A nanobody against a non-heme iron oxygenase ferredoxin subunit

The target is the ferredoxin subunit of a non-heme iron oxygenase from Pseudomonadota: MADWVDLIAKSDLEPEDVTPVEHGGRRLAVYDAPDGVYVTLATCTHGGADLTDGYFDGHLIECPLHQGCFDIRDGKPLGAPVTRPLKTFEARVVDGRVQVRL

The starting nanobody is: QVQLVESGGGLVQAEGSLRLSCLVSGDWRGSGSQGWYRQAPGKQREFVARIKSNGIIRYADSVRGRFTISKDNSKKTLYLQMGSLQPEDTAVYYCRLTTWGFYWGQGTQVTVSS

Here is the predicted structure of the unmutated complex.
């Protein structure tokens, strides 16, 4: 059942960056990208680092530990050392609020 | 469990400088991102600058080249050095800590006279 979950006000996001949000025991990364908002799990699939501490630009998130990169739109690993995709979630902004389908 | 207290605001002439400080107290270990926001009368609060725990810094375009964010982890203090101040910079400046939650300071008034 893919109900929309209210996460956070758009105005509370780190602008043009990634924001850590915890919901229901899950640590999520919320990205304020040029074309809209994206949501992934916050934990890198290589080594377990917190992606919200990483470098974000465009649609690319770089893990702070071993510099593995992912495309935030589909979670695709973009080369070594990362090989496993990042879990992504459908996201939208409604009435100034970021919502996600978990 | 975490409190933020801003200081260093005041009245300054255009082209002047001020240095804002934000002391973080309580159960905090230096994680997350620390930032400055400001709110002018009748306007929405806007982003000014942010520094992440890994040292990555971003500035709003309106302050780039004039303001410098820095921190001293040993003193649990975030700084904003504001130079070349203009009347448009007049606002209440707020410190924010983002670490799986948001913590805001009470704000400090900066007034730039022409």

The site is largely acidic. Nanobody Arg50, Lys52, Arg58 and Arg96 form salt bridges with a target loop carrying Glu14 and Asp17. CDR2 also reaches the stretch around target Asp53, while CDR3 lies over target Ile8 and Pro20.

All structures and outcomes here are computed predictions, untested by experiment. Numbering runs sequentially along each chain and follows no antibody scheme. Each round swaps nanobody residues in the reference, the best design so far, and swaps carry forward only if the result ranks higher.

Round 1 swaps Thr98 to Ser. The threonine hydrogen bonds to target Glu14 and rests against Pro20. The design ranks higher and becomes the reference. Serine keeps both contacts, and nanobody Tyr37 gains a hydrogen bond to target Glu14, though CDR3 loses some packing. Dropping the methyl group may let the acidic loop settle more comfortably.

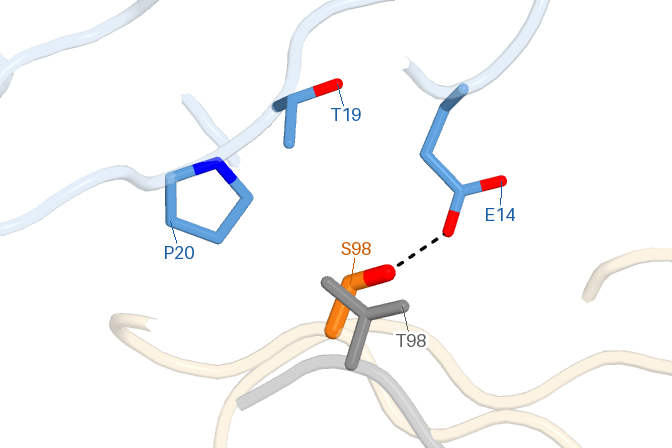
Thr98 to Ser beside target Glu14, Thr19 and Pro20, with the old side chain gray, the new one orange and the target blue. Only one of the repeated predictions is pictured each time, with dashes for its possible hydrogen bonds; the text goes by what most predictions agree on, which may be fewer bonds.

Round 2 pairs Arg50 to Lys with Arg96 to Pro. Arg50 forms salt bridges with target Glu14 and Asp17, while Arg96 holds target Glu14 and the Asp12 backbone. The pair ranks far lower. No reliable bound arrangement emerges, so there are no new contacts to read. Proline removes a charge and may distort the base of CDR3, but this round cannot separate the swaps.

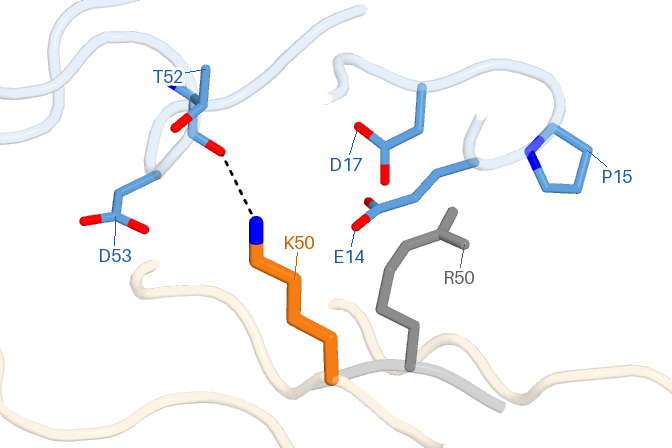
Arg50 to Lys near target Glu14, Pro15 and Asp17.

Round 3 changes Asn54, which hydrogen bonds to the backbone of target Asp53, to Tyr. This is predicted to boost binding, and Tyr54 joins the reference. The ring lies against target Asp53, Pro64 and Leu65, and covering that partly nonpolar patch is probably worth more than the lost bond.

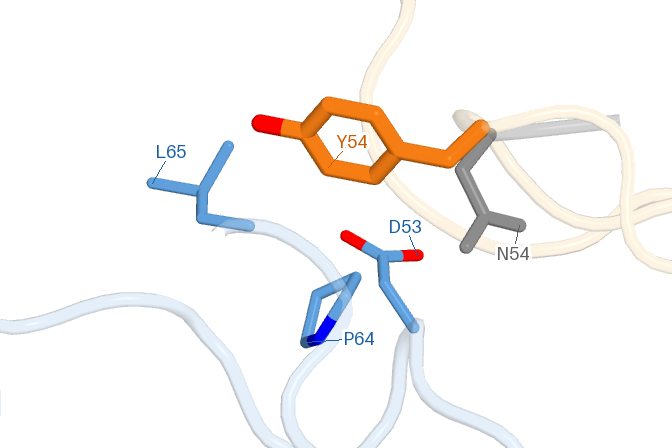
Asn54 to Tyr beside target Asp53, Pro64 and Leu65.

Round 4 combines Ser98 to Pro and Trp100 to Tyr. The serine bonds to target Glu14, and the tryptophan spreads across target Pro20, Val21, Arg27, Ala42 and Asp50. The result ranks far below the reference, and its placement on the target is uncertain. Proline lacks the hydroxyl and constrains the backbone, while tyrosine offers a smaller ring; either could be responsible.

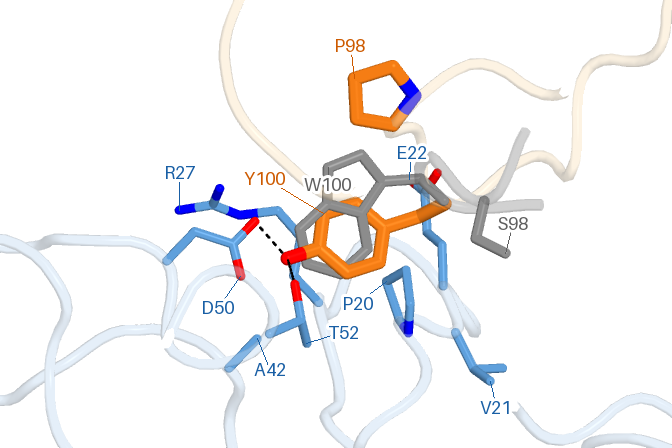
Ser98 to Pro and Trp100 to Tyr near target Pro20, Val21 and Arg27.

Round 5 swaps Arg96 to Thr and Phe102 to Asn. Arg96 pairs with target Glu14, and Phe102 leans on target Ile8 and Asp12. Predicted binding is greatly diminished. Thr96 finds no lasting partner, Asn102 only grazes target Asp12, and nanobody Ser98 loses its bond to target Glu14. The lost charge and lost aromatic cover may both contribute.

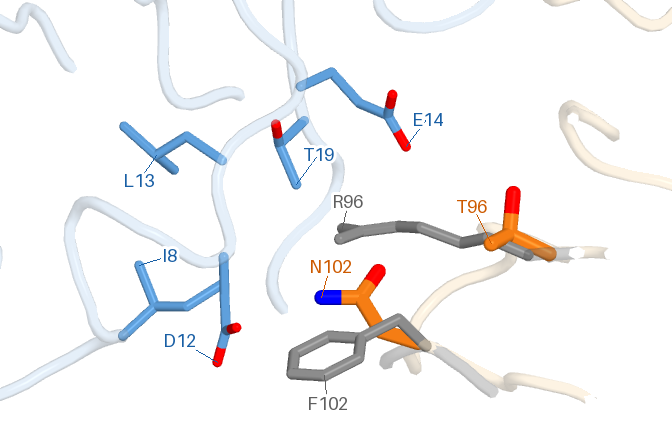
Arg96 to Thr and Phe102 to Asn near target Ile8, Asp12 and Glu14.

Round 6 takes Trp100, on the surface around target Pro20 and Arg27, to Ile. The design ranks lower. Isoleucine touches only target Glu22, which suggests that a short branched chain cannot span what the broad indole ring covers.

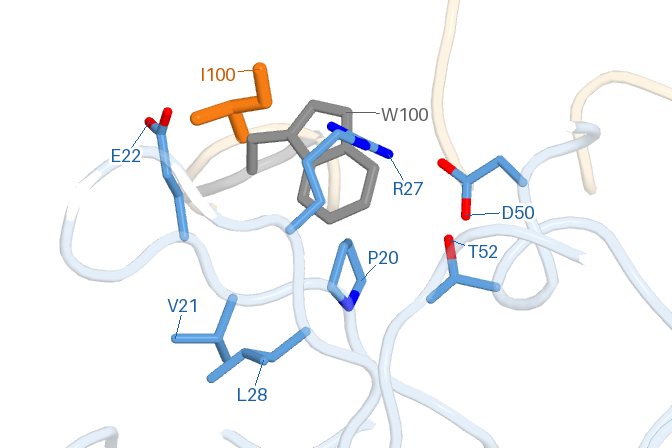
Trp100 to Ile beside target Pro20, Val21, Glu22 and Arg27.

Round 7 swaps Tyr54, lying on target Asp53, Pro64 and Leu65, to Val. The ranking hardly moves. Valine loses target Leu65 but keeps the other contacts, so a modest nonpolar group seems sufficient.

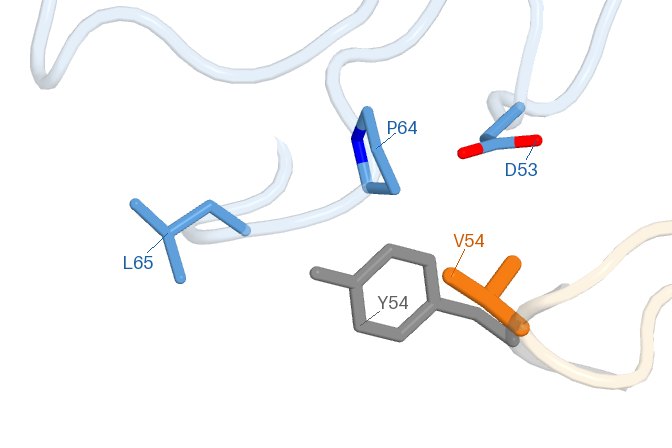
Tyr54 to Val beside target Asp53, Pro64 and Leu65.

Round 8 changes Arg58 to Ala. The arginine hydrogen bonds to the target backbone at Glu16 and Phe56. Predicted binding stays about level. Alanine makes no persistent contact, so those bonds apparently add little, perhaps because water serves equally well.

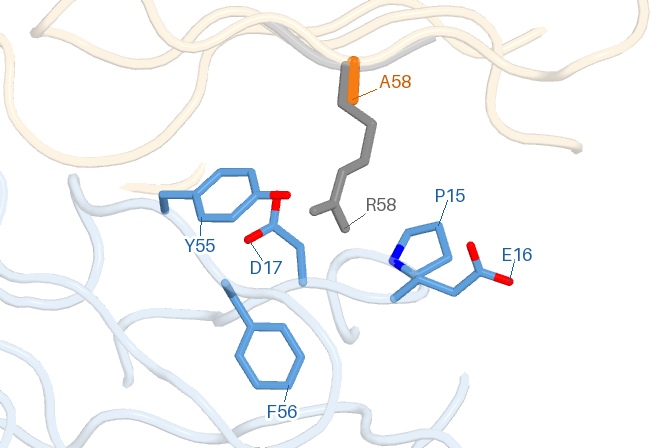
Arg58 to Ala near target Glu16, Asp17 and Phe56.

Round 9 swaps Tyr54 to Phe, on the patch formed by target Asp53, Pro64 and Leu65. The two designs rank about equally. Phenylalanine still meets target Asp53 and Pro64, and the tyrosine hydroxyl appears dispensable.

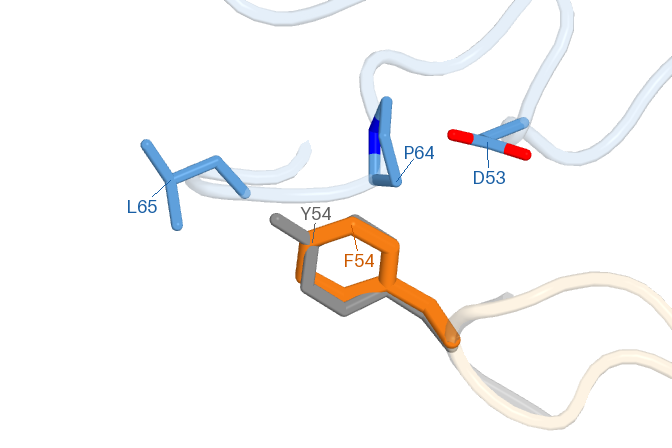
Tyr54 to Phe beside target Asp53, Pro64 and Leu65.

Round 10 tries Arg50 to Lys alone. The arginine pairs with target Glu14 and Asp17 and bonds to the Pro15 backbone. The ranking is essentially unchanged. Lysine preserves both salt bridges, so charge is probably what counts here. By inference, the drop in round 2 comes from Pro96, alone or in combination.

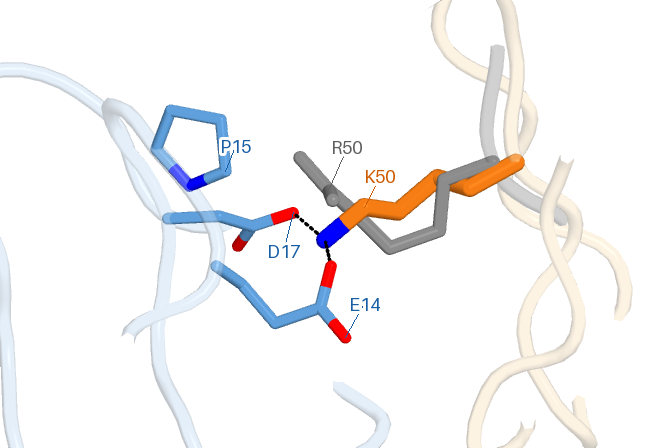
Arg50 to Lys beside target Glu14, Pro15 and Asp17.

Round 11 pairs Ser31 to Asp with Ser53 to Arg. Ser31 has no regular target contact, and Ser53 hydrogen bonds to target Asp53. The design ranks higher, and both swaps enter the reference. Asp31 stays off the target, while Arg53 lies against target Asp53 without forming a salt bridge. A positive charge near this acidic surface may help, but neither swap is tested alone.

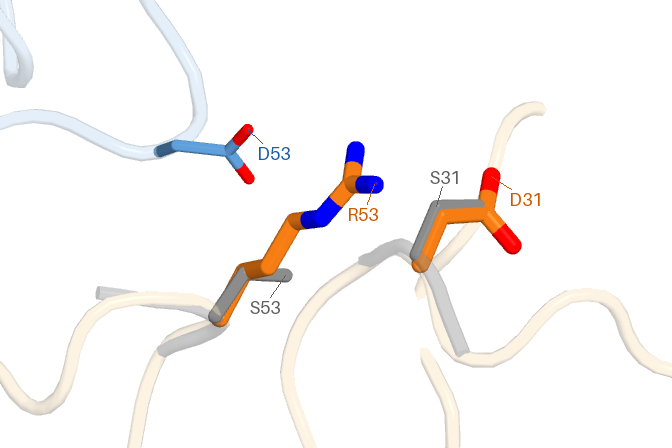
Ser31 to Asp and Ser53 to Arg with target Asp53.

Round 12 swaps both Lys52 and Ile56 to Asn. Lys52 pairs with target Asp17 and bonds to the target backbone at Thr52 and Gly54; Ile56 rests on target Gly54 and Tyr55. Together the swaps are predicted to diminish binding sharply. Asn52 bonds only to the backbone of target Asp53, a residue Asn56 merely brushes. Asparagine probably replaces neither the lysine's charged reach nor the isoleucine's nonpolar bulk, though their shares of the loss are unknown.

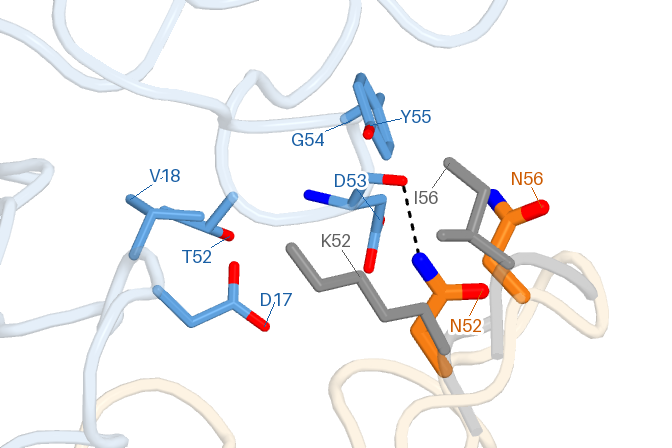
Lys52 to Asn and Ile56 to Asn near target Asp17, Asp53 and Tyr55.

Round 13 combines Arg58 to Tyr and Ser98 to Trp. In this reference Arg58 adds a salt bridge with target Asp17 to its backbone bonds, and Ser98 bonds to target Glu14. The variant ranks far lower. Tyr58 scarcely reaches target Asp17. Trp98 presses on target Glu14 and bonds to the Asp12 backbone, while nanobody Tyr37 loses its hold on that loop. Crowding at position 98 is a plausible cause, though Tyr58 may contribute.

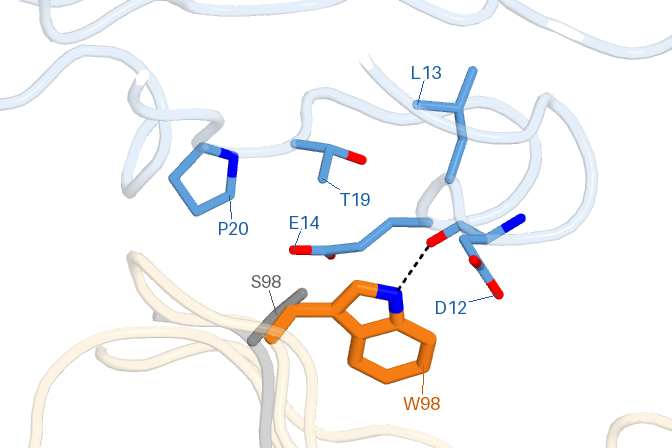
Ser98 to Trp near target Asp12, Glu14 and Pro20.

Round 14 repeats Arg58 to Ala, now with the arginine paired to target Asp17. The design ranks about level with the reference. Alanine again sits clear of the target, so even this salt bridge seems expendable, possibly because nanobody Arg50 and Lys52 already serve the same carboxylate.

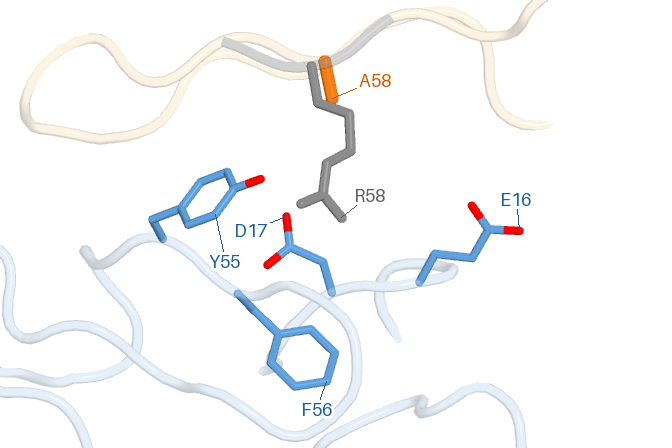
Arg58 to Ala near target Glu16, Asp17 and Phe56.

Round 15 changes Arg29, which sits near the like-charged target Arg27, to Lys. Predicted binding is much the same. Lysine has no consistent target contact, suggesting that any repulsion from the arginine costs little.

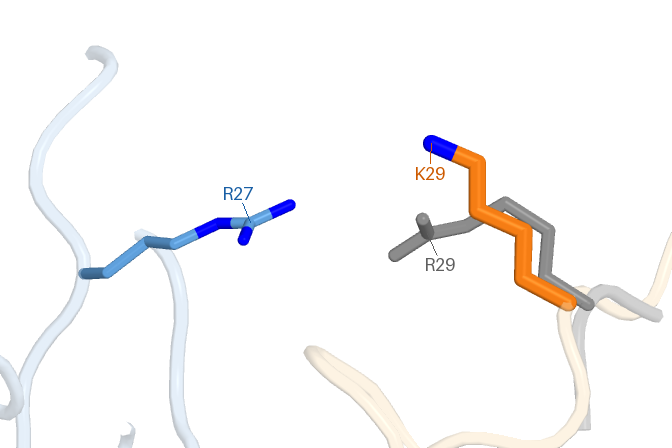
Arg29 to Lys with target Arg27.

Round 16 swaps Ser98, hydrogen bonded to target Glu14, to Tyr. This ranks far below the reference. Tyrosine bonds to the target backbone at Asp12 and Glu14 and reaches target Thr19 and Pro20. However, nanobody Tyr37 loses its bond to target Glu14, and the salt bridge from nanobody Arg96 shifts to target Asp12. The bulky ring seems to gain its contacts at the expense of a more valuable network.

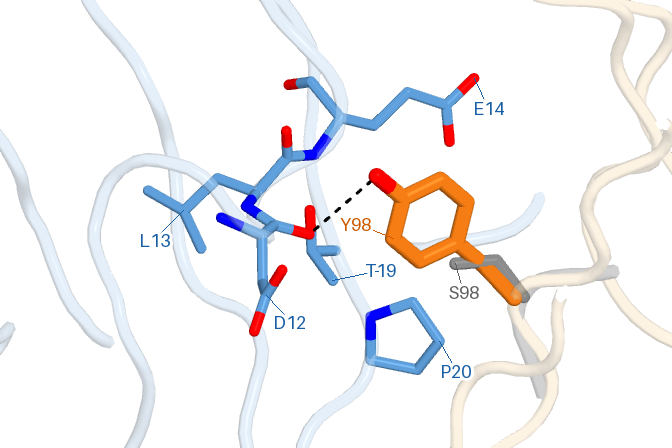
Ser98 to Tyr near target Asp12, Glu14, Thr19 and Pro20.

Round 17 pairs Gly32 to Met with Tyr54 to Trp. Gly32 lightly contacts target Asp53, and Tyr54 covers target Asp53, Pro64 and Leu65. The pair is predicted to diminish binding. Tryptophan covers the same residues, methionine finds no stable partner, and nanobody Trp100 loses target Glu22. These contacts do not clearly explain the drop.

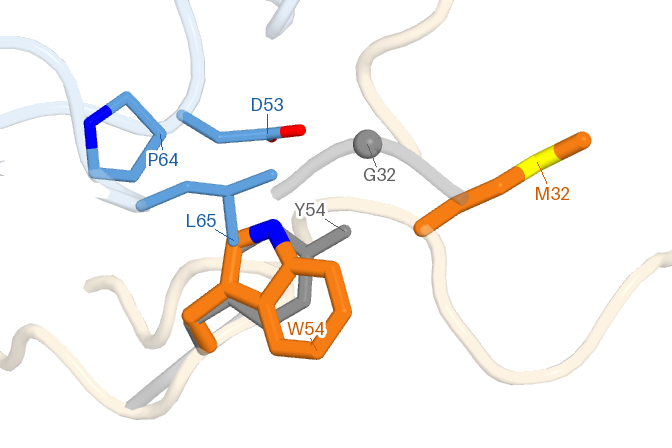
Gly32 to Met and Tyr54 to Trp near target Asp53, Pro64 and Leu65.

Round 18 returns Tyr54, still on target Asp53, Pro64 and Leu65, to Asn. The design ranks lower. Asparagine regains the bond to the target Asp53 backbone but leaves Pro64 and Leu65 uncovered, supporting the view that nonpolar contact matters here.

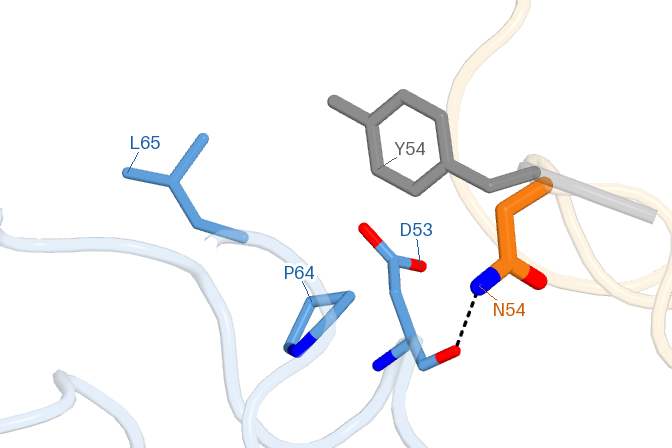
Tyr54 to Asn beside target Asp53, Pro64 and Leu65.

The best design is the reference from round 11, which ranks far higher than the start and has a confidently predicted interface. It carries Ser31 to Asp, Ser53 to Arg, Asn54 to Tyr and Thr98 to Ser: QVQLVESGGGLVQAEGSLRLSCLVSGDWRGDGSQGWYRQAPGKQREFVARIKRYGIIRYADSVRGRFTISKDNSKKTLYLQMGSLQPEDTAVYYCRLSTWGFYWGQGTQVTVSS

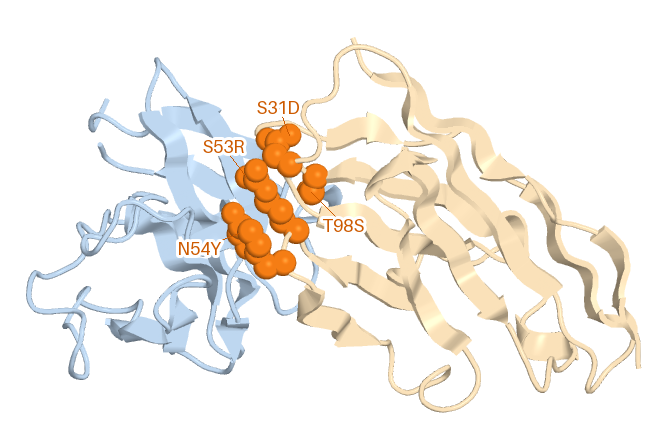
The final complex, with the target pale blue, the nanobody pale orange and the side chains that differ from the start as orange spheres.

The predictions favor a binder that meets target Glu14 and Asp17 with positive charges and hydroxyls. On the nanobody, that means Arg or Lys at 50, Tyr37, a small Ser at 98, and probably Lys52 and Arg96, which are only changed alongside other residues. Around this center they favor a broad Trp at 100 and a side chain at 54 that can pack against target Pro64, with Tyr, Phe and Val about equal. Paired swaps also support keeping nonpolar Ile56 and Phe102, and adopting Asp31 with Arg53. Position 58 tolerates Ala, and 29 tolerates Lys. The predictions disfavor bulky rings at 98, Ile at 100, Asn at 54, Met32 together with Trp54, and combinations that put proline into CDR3 or remove the charge at 52 or 96.